# Fitting a helical minibinder to a strand-and-helix surface of a pyrophosphokinase

The problem at this site is to cover exposed hydrophobic side chains while accommodating the hydroxyls, charges and backbone groups around them, which cost energy to strip of water. The target is 2-amino-4-hydroxy-6-hydroxymethyldihydropteridine pyrophosphokinase from Deferribacterales, and the binder has 67 residues.

Target sequence: MNSVRRIILALGSNIGDRERNFADALKALSSLIIIDKVSSVYSTASLLRDGQADYYNICCSGCTGLSTDKLLTFIKKTEKELGREQSARWQSRLIDIDIIDFGGEIHESEGLAVPHKETANRSFVLYPLRDVDADYVHPVSGMSIDRLIAGLKDDLDIKKIGDLSWR

Starting binder: SLEEMKEELEKEGEEIKEEALKLFPEIEEDKKNGEDSKKKEKRLEELFEMMFEVHELIEETKEKMAQ

Here is the predicted structure of the unmutated complex.
């Protein structure tokens, strides 16, 4: 086992019962990671088009003993298992899970970017991120979460819609 | 039975997670205050090793149940 690292994950869903999709994902993730905070649920208009439901987004924070590669593998397995139960009826994945922070470290390899620059420029990441880490500092830019939010250029009309019950 | 085994493993896993959930914020507070957290950090690493072992056993049990 590697040293324990503080992590932040972002979760997104725009299909089905999106809050239930989050709860199921958090329960599955909790088998190998410790989750200590979960953000409010945020809603934005779909970035795709053509009548898709609004995206819901959350972040969670916690810690893990997994390496980044093993954490990514576990995340992808979790996404696939949740989607398998309903994938025959959906055009897109039930849940997307991204690694936002891994001990403040920078990881870039094939199939893995932590943090991803584009993710840190999105309201649907930054607002739930602030909920779980008000002191967050981007490891590449050095910008605080409040500065990142103040610099946002996207206009997705993000709305806080409530808290999640997931236990 | 396999179902009973799975349920006992799940209970054991929840107990490990409860201890880790209490310990992690204590470690974070110790570090914020400049206090020594080495014993707590070592215990947290042990808890993650136990969580991994329980997870693997649950997955093996689920595979046997699916046969």
């Amino acid at each position: 086992m590697n040293s324990v690292r503080r992590i932040i994950l972002a979760l997104g869903s725009n299909i089905g019962d999106r809050e239930r999709n989050f709860a199921d994902a958090l329960k599955a993730l909790s088998s190998l990671i410790i989750i200590d905070k979960v953000s409010s649920v945020y809603s934005t208009a779909s970035l795709l088009r053509d009548g898709q439901a609004d995206y819901y987004n959350i972040c969670c924070s916690g810690c893990t003993g997994l390496s980044t590669d093993k954490l990514l593998t576990f995340i992808k397995k979790t996404e696939k298992e949740l989607g398998r139960e309903q994938s025959a009826r959906w055009q897109s994945r039930l849940i997307d899970i991204d690694i936002i922070d891994f001990g403040g470290e920078i990881h870039e390899s094939e199939g893995l970017a932590v943090p991803h620059k584009e993710t840190a420029n999105r309201s649907f990441v930054l607002y739930p991120l602030r909920d779980v880490d008000a002191d967050y500092v981007h490891p590449v830019s050095g910008m605080s979460i409040d500065r990142l939010i103040a610099g946002l250029k996207d206009d997705l009309d993000i709305k806080k819609i409530g808290d999640l019950s997931w236990r | 039975s396999l179902e009973e085994m799975k349920e006992e493993l799940e209970k054991e896993g929840e107990e490990i997670k409860e201890e880790a959930l209490k310990l992690f914020p204590e470690i974070e507070e110790d570090k914020k205050n400049g206090e020594d957290s080495k014993k707590k950090e070592k215990r947290l690493e042990e808890l993650f090793e136990m969580m991994f072992e329980v997870h693997e056993l649950i997955e093996e049990t689920k595979e046997k149940m699916a046969q």

Nothing here is measured in a lab: the structures and the effect of every mutation come from a prediction model.

The binder's first helix lies across target S30, I34, D36 and R6. Its second runs from target V4 past L32 and S31 to K77. Each variant is built on, and compared with, the working design, meaning the best so far.

## E28R

Binder E28, on the first helix, only grazes target R6. With arginine there, predicted binding is unchanged. R28 lies against R6, so added contact may offset the repulsion between positive charges. The mutation is not kept.

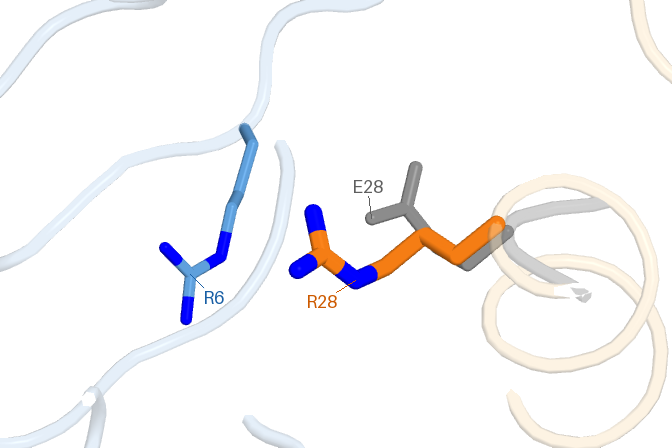
E28R beside target R6, with the old side chain gray, the new one orange and target residues blue. Dashes in these pictures mark polar contacts in a single prediction; some don't hold up in repeat predictions, and the text doesn't count them.

## L21I

Binder L21, also on the first helix, touches target I34 and D36. Computed binding holds steady with isoleucine. I21 loses D36 but keeps I34, suggesting that the hydrophobic contact is sufficient. Leucine stays.

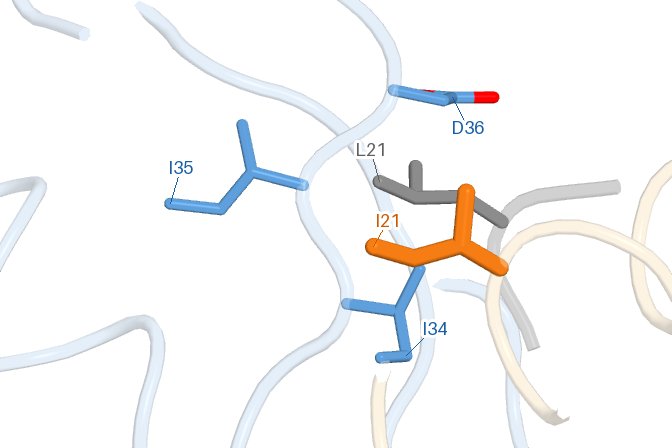
L21I with target I34, I35 and D36.

## E28P, L44I and F48Y

Binder E28 skims target R6. On the second helix, L44 meets target V4, while F48 covers V4, I34, C63, T64 and G65. Predicted binding is greatly reduced, and the variant is dropped. The model cannot place it reliably, so contacts offer no explanation. Proline can disrupt a helix, but any of the three could be responsible.

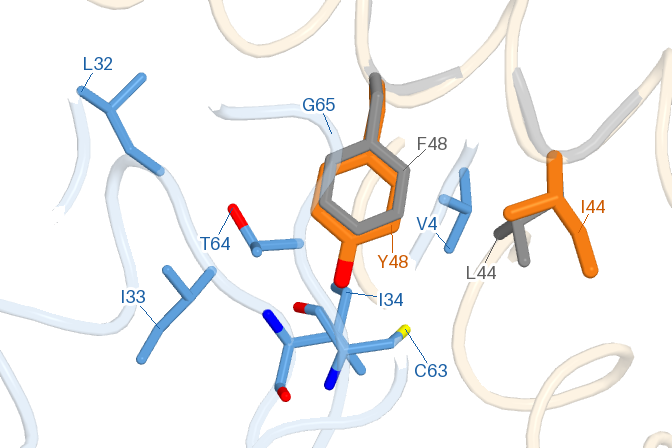
F48Y and L44I laid onto the earlier pose, near target V4, I34 and C63 to G65.

## K17R

On the first helix, binder K17 hydrogen-bonds to target S30, including its backbone, and touches I34. Arginine is expected to leave affinity about the same. R17 still reaches both residues without the hydrogen bonds, so those bonds appear dispensable here. Lysine remains for now.

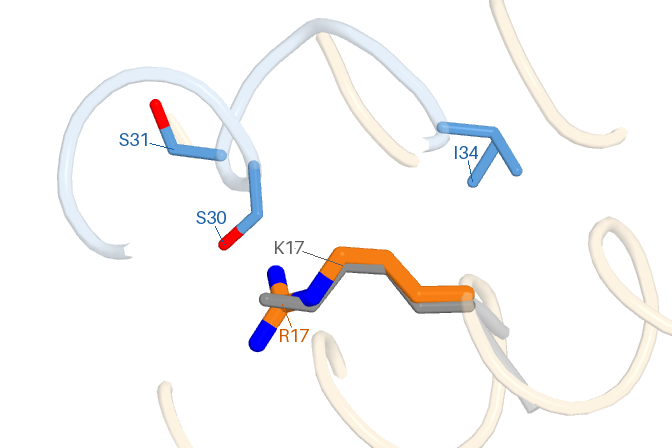
K17R with target S30, S31 and I34.

## F48N

Binder F48 spreads its ring over target V4, I34 and C63 to G65. Asparagine makes no clear difference to computed binding. N48 retains V4 and hydrogen-bonds to the G65 backbone, while binder E45 picks up target V4 and binder F52 reaches target L66. These gains may compensate for the ring. F48 is retained.

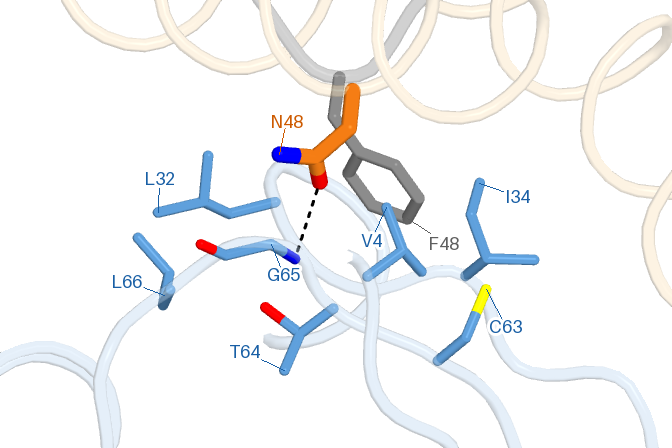
F48N among target V4, I34 and C63 to L66.

## E28D, E45A and E59F

Binder E28 brushes target R6, and E45 brushes S3 and V4. Farther along the second helix, E59 forms a salt bridge with target K77, close to E81. Computed binding goes down sharply, so none is kept.

D28 gains a salt bridge to target R6 but approaches the negative D36, which binder L21 stops touching. A45 hardly reaches V4, and F59 finds no lasting partner. Losing the K77 bridge is a plausible cause, though it is not isolated.

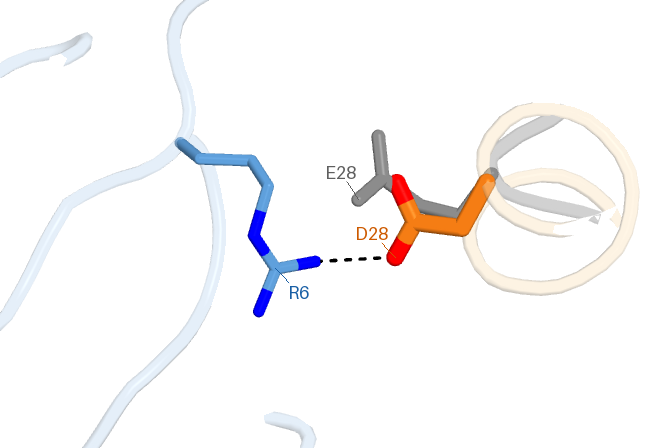
E28D next to target R6.

## H55T

Binder H55, on the second helix, hydrogen-bonds to target S31 and rests against L32. Threonine reduces predicted binding and is rejected. T55 still touches L32 and bonds to the S31 backbone, but the binder's K17–S30 hydrogen bond and E59–K77 salt bridge disappear. Histidine may set a spacing that lets those neighbors reach the target.

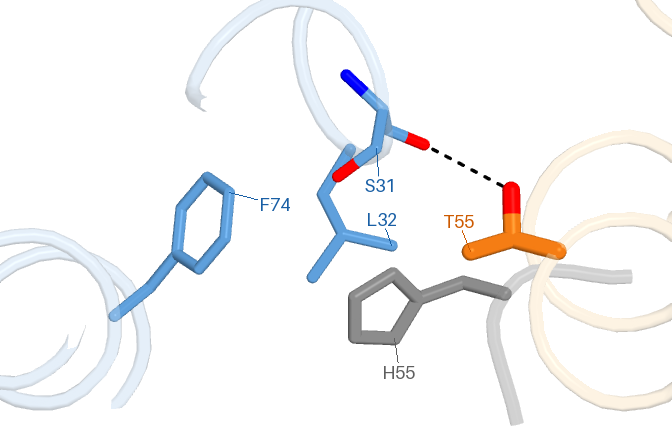
H55T with target S31, L32 and F74.

## E45Y, F48M and H55K

Binder E45 has marginal contact with target S3 and V4, F48 covers the patch around V4 and I34, and H55 bonds to S31. This combination is expected to reduce affinity and is discarded.

Y45 spreads over target N2 to V4 and G65, while M48 keeps only I34 and T64. K55 touches S31 and L32 without a hydrogen bond, and binder E59 again loses K77. The resemblance to H55T points toward position 55 without proving it.

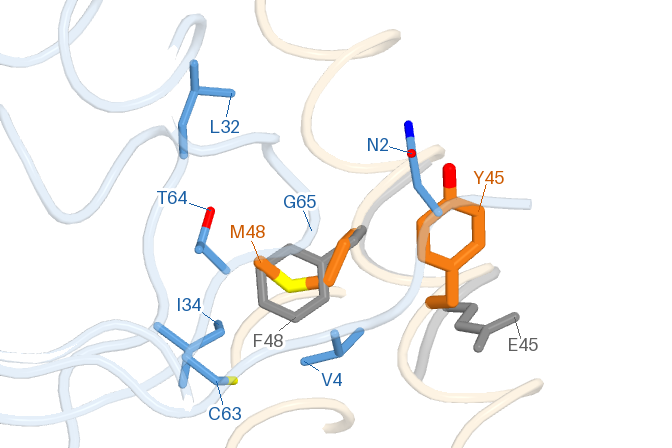
F48M and E45Y near target N2, V4, I34 and C63 to G65.

## M51H

From the second helix, binder M51 contacts target L32 and I34. Predicted binding falls steeply with histidine, so methionine stays. H51 bonds to the target's S30 backbone but leaves both hydrophobic partners. The binder also loses its K17–S30, H55–S31 and E59–K77 links. A polar ring probably suits this greasy spot poorly and shifts the whole fit.

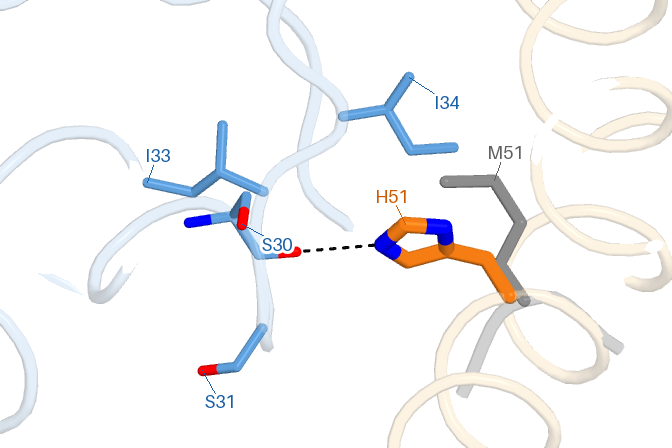
M51H with the old binder laid onto the new pose, near target S30, S31, I33 and I34.

## L21V

Binder L21 spans target I34 and D36. Shortening it to valine leaves computed binding level. V21 holds only I34, which binder K17 and M51 no longer touch, while binder F52 and H55 gain target L66 and F74, respectively. The trade seems even, and it is not adopted.

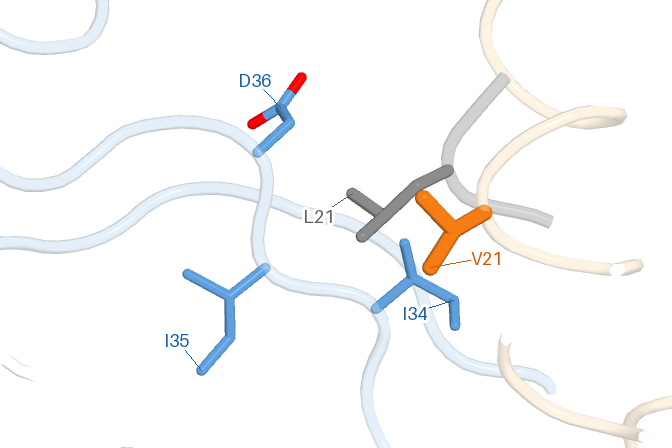
L21V with target I34, I35 and D36.

## L21M

Here the same leucine, against target I34 and D36, becomes a flexible methionine. Predicted binding is unchanged. M21 keeps I34, and binder E28 comes near the similarly charged target D36. Position 21 apparently accepts varied hydrophobic shapes, and leucine remains.

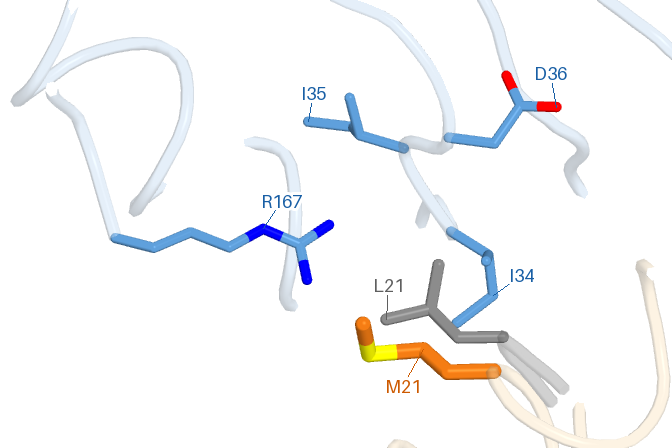
L21M with target I34 to D36 and R167.

## A20G

Binder A20 points its methyl group from the first helix at target I34. With glycine, computed binding goes up, and this becomes the working design. G20 makes almost no contact with I34, so the contacts do not explain the gain. Removing the methyl may ease a tight fit, despite glycine's usual cost to helix stability.

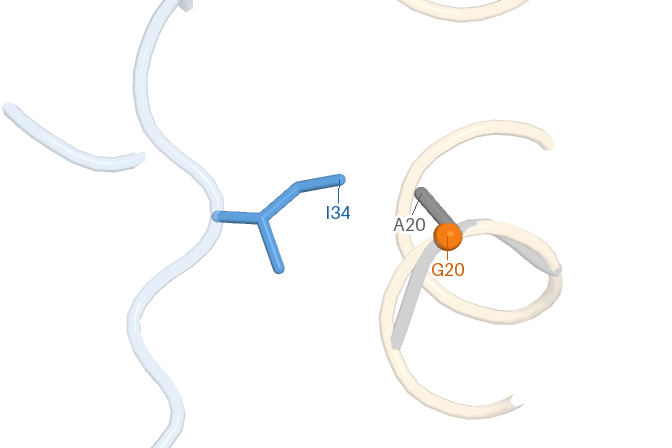
A20G facing target I34.

## K17R, P25R and E28R

In the new working design, binder K17 touches and hydrogen-bonds to target S30, P25 has no consistent partner, and E28 grazes R6. Predicted binding is improved, and all three mutations are carried forward.

R17 bonds to the target's S30 backbone, and R28 lies against R6 despite their matching charges. R25 forms both a salt bridge and a backbone hydrogen bond with target D36. K17R and E28R were each neutral earlier, which makes P25R the likeliest contributor, perhaps also by removing a helical proline. It is never tested alone, however.

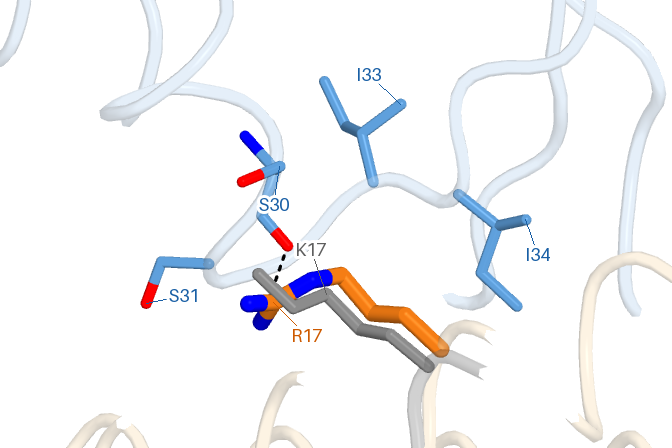
K17R with target S30, S31, I33 and I34.

## F48M

Binder F48 still covers target V4, I34 and C63 to G65. Methionine alone has no appreciable effect on computed binding. M48 reaches the same residues, and binder M51 adds target I33. A flexible hydrophobic chain evidently can stand in for the ring, but the working design keeps F48.

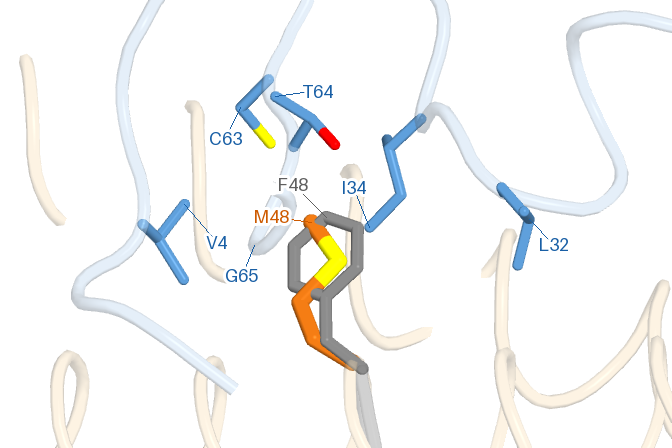
F48M among target V4, I34 and C63 to G65.

## F52A

Binder F52, on the second helix, leans on target L32. Cutting it to alanine is not expected to alter affinity. A52 scarcely reaches L32, which suggests the ring adds little, perhaps because binder M51 and H55 also cover that leucine. The change is not taken up.

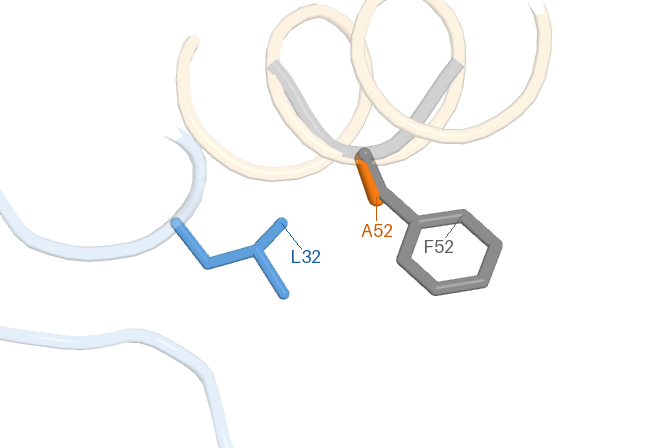
F52A beside target L32.

## E49Q

Binder E49, on the second helix, touches target M1. Predicted binding stays where it was with glutamine. Q49 makes only faint contact, so neither the charge nor this terminal contact seems important. E49 stays.

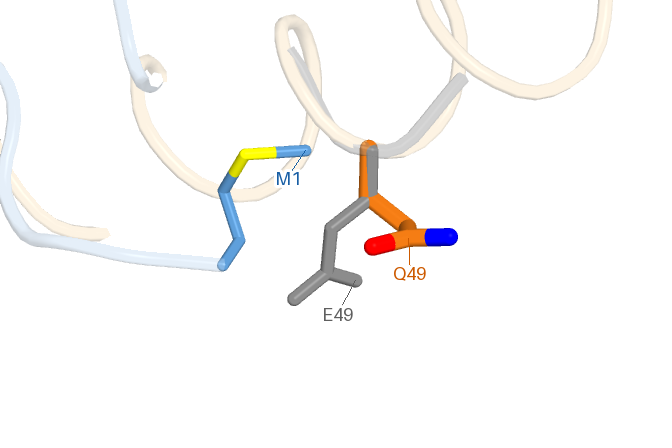
E49Q beside target M1.

## F48W

Tryptophan now replaces binder F48 over target V4, I34 and C63 to G65. Computed binding is again unchanged. W48 gives up I34 and C63, but gains L66 and a hydrogen bond to the L32 backbone. The patch seems open enough for alternative arrangements, and phenylalanine is retained.

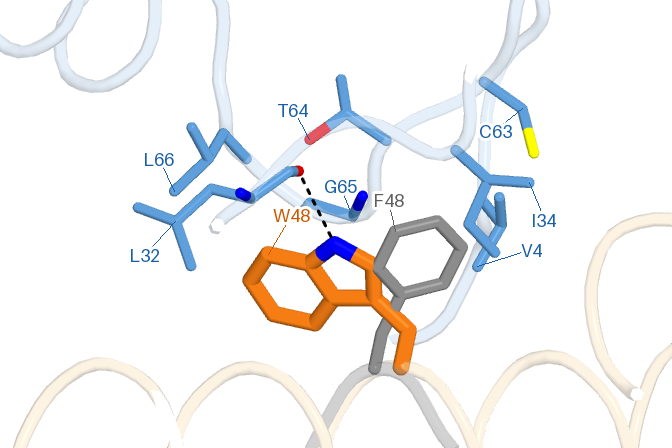
F48W among target V4, L32, I34 and C63 to L66.

## G20L, E49Y and E59I

Binder G20 sits just off target I34, E49 touches M1, and E59 pairs with K77. Together these mutations are expected to reduce affinity greatly, and they are dropped.

L20 contacts target I34 and Y49 keeps M1, but I59 has no stable partner. Binder R17 moves from target S30 to I34, while M51 loses I34. Crowding at position 20 would fit the A20G result, and the missing salt bridge could also contribute.

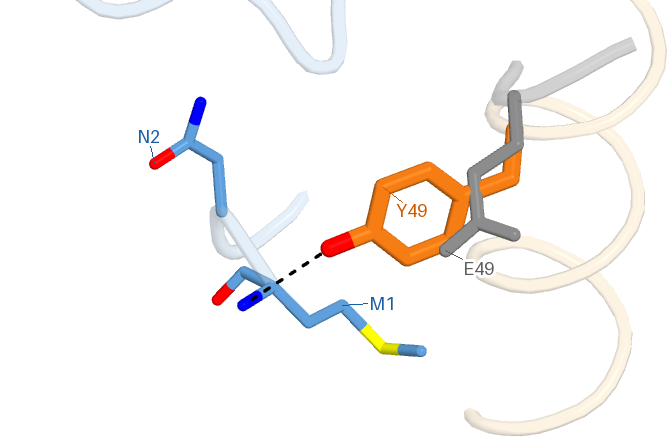
E49Y near target M1 and N2.

## E41Q, E49A and M51L

On the second helix, binder E41 makes no persistent target contact, E49 meets M1, and M51 touches L32 and I34. Predicted binding is unchanged, so the working design stands. Q41 remains unengaged, A49 grazes M1, and L51 contacts S31 and L32. Unlike histidine, leucine preserves hydrophobic contact with L32, which may explain the tolerance.

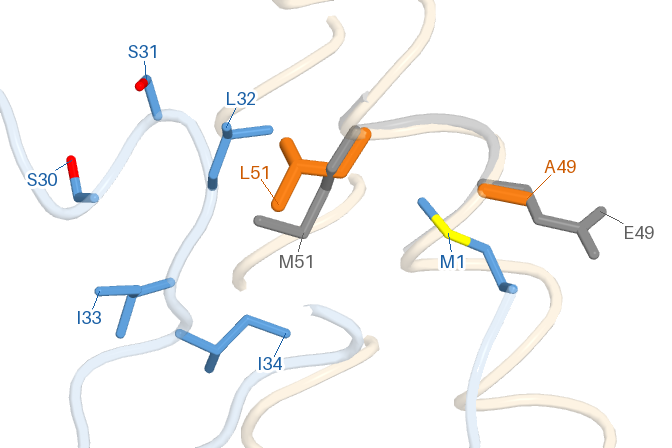
M51L and E49A near target M1 and S30 to I34.

## What this target wants from a binder

The best design carries K17R, A20G, P25R and E28R. Its predicted binding is greatly improved over the start, and its interface is modelled with confidence.

Final binder: SLEEMKEELEKEGEEIREEGLKLFREIREDKKNGEDSKKKEKRLEELFEMMFEVHELIEETKEKMAQ

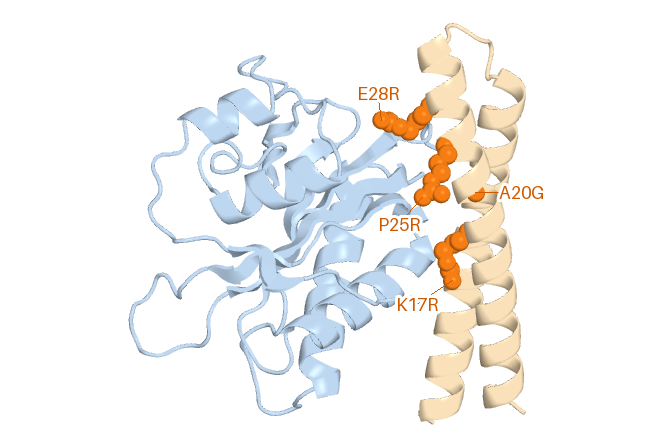
The final complex, with the target pale blue, the binder pale orange and the mutated side chains as orange spheres.

The predictions favor a hydrophobic center over target L32 and I34. That means methionine or leucine at binder position 51, an aliphatic or methionine side chain at 21, and minimal bulk at 20, where glycine outperforms alanine. Binder F24 and L44 extend the interface, though F24 is never varied and L44 never alone. Position 48 contacts many residues yet accepts methionine, tryptophan or asparagine, and 49 and 52 are also forgiving.

Around that center, the predictions favor polar partners: binder H55 for target S31, E59 for K77, lysine or arginine at 17 for S30, and R25 for D36. The evidence for E59 and R25 comes from combined mutations and accompanying contacts, so it is less certain.

Avoid histidine at 51 and threonine at 55. Be wary of bulk at 20, proline at 28 and hydrophobic replacements for E59, each seen only within combinations that lower predicted binding.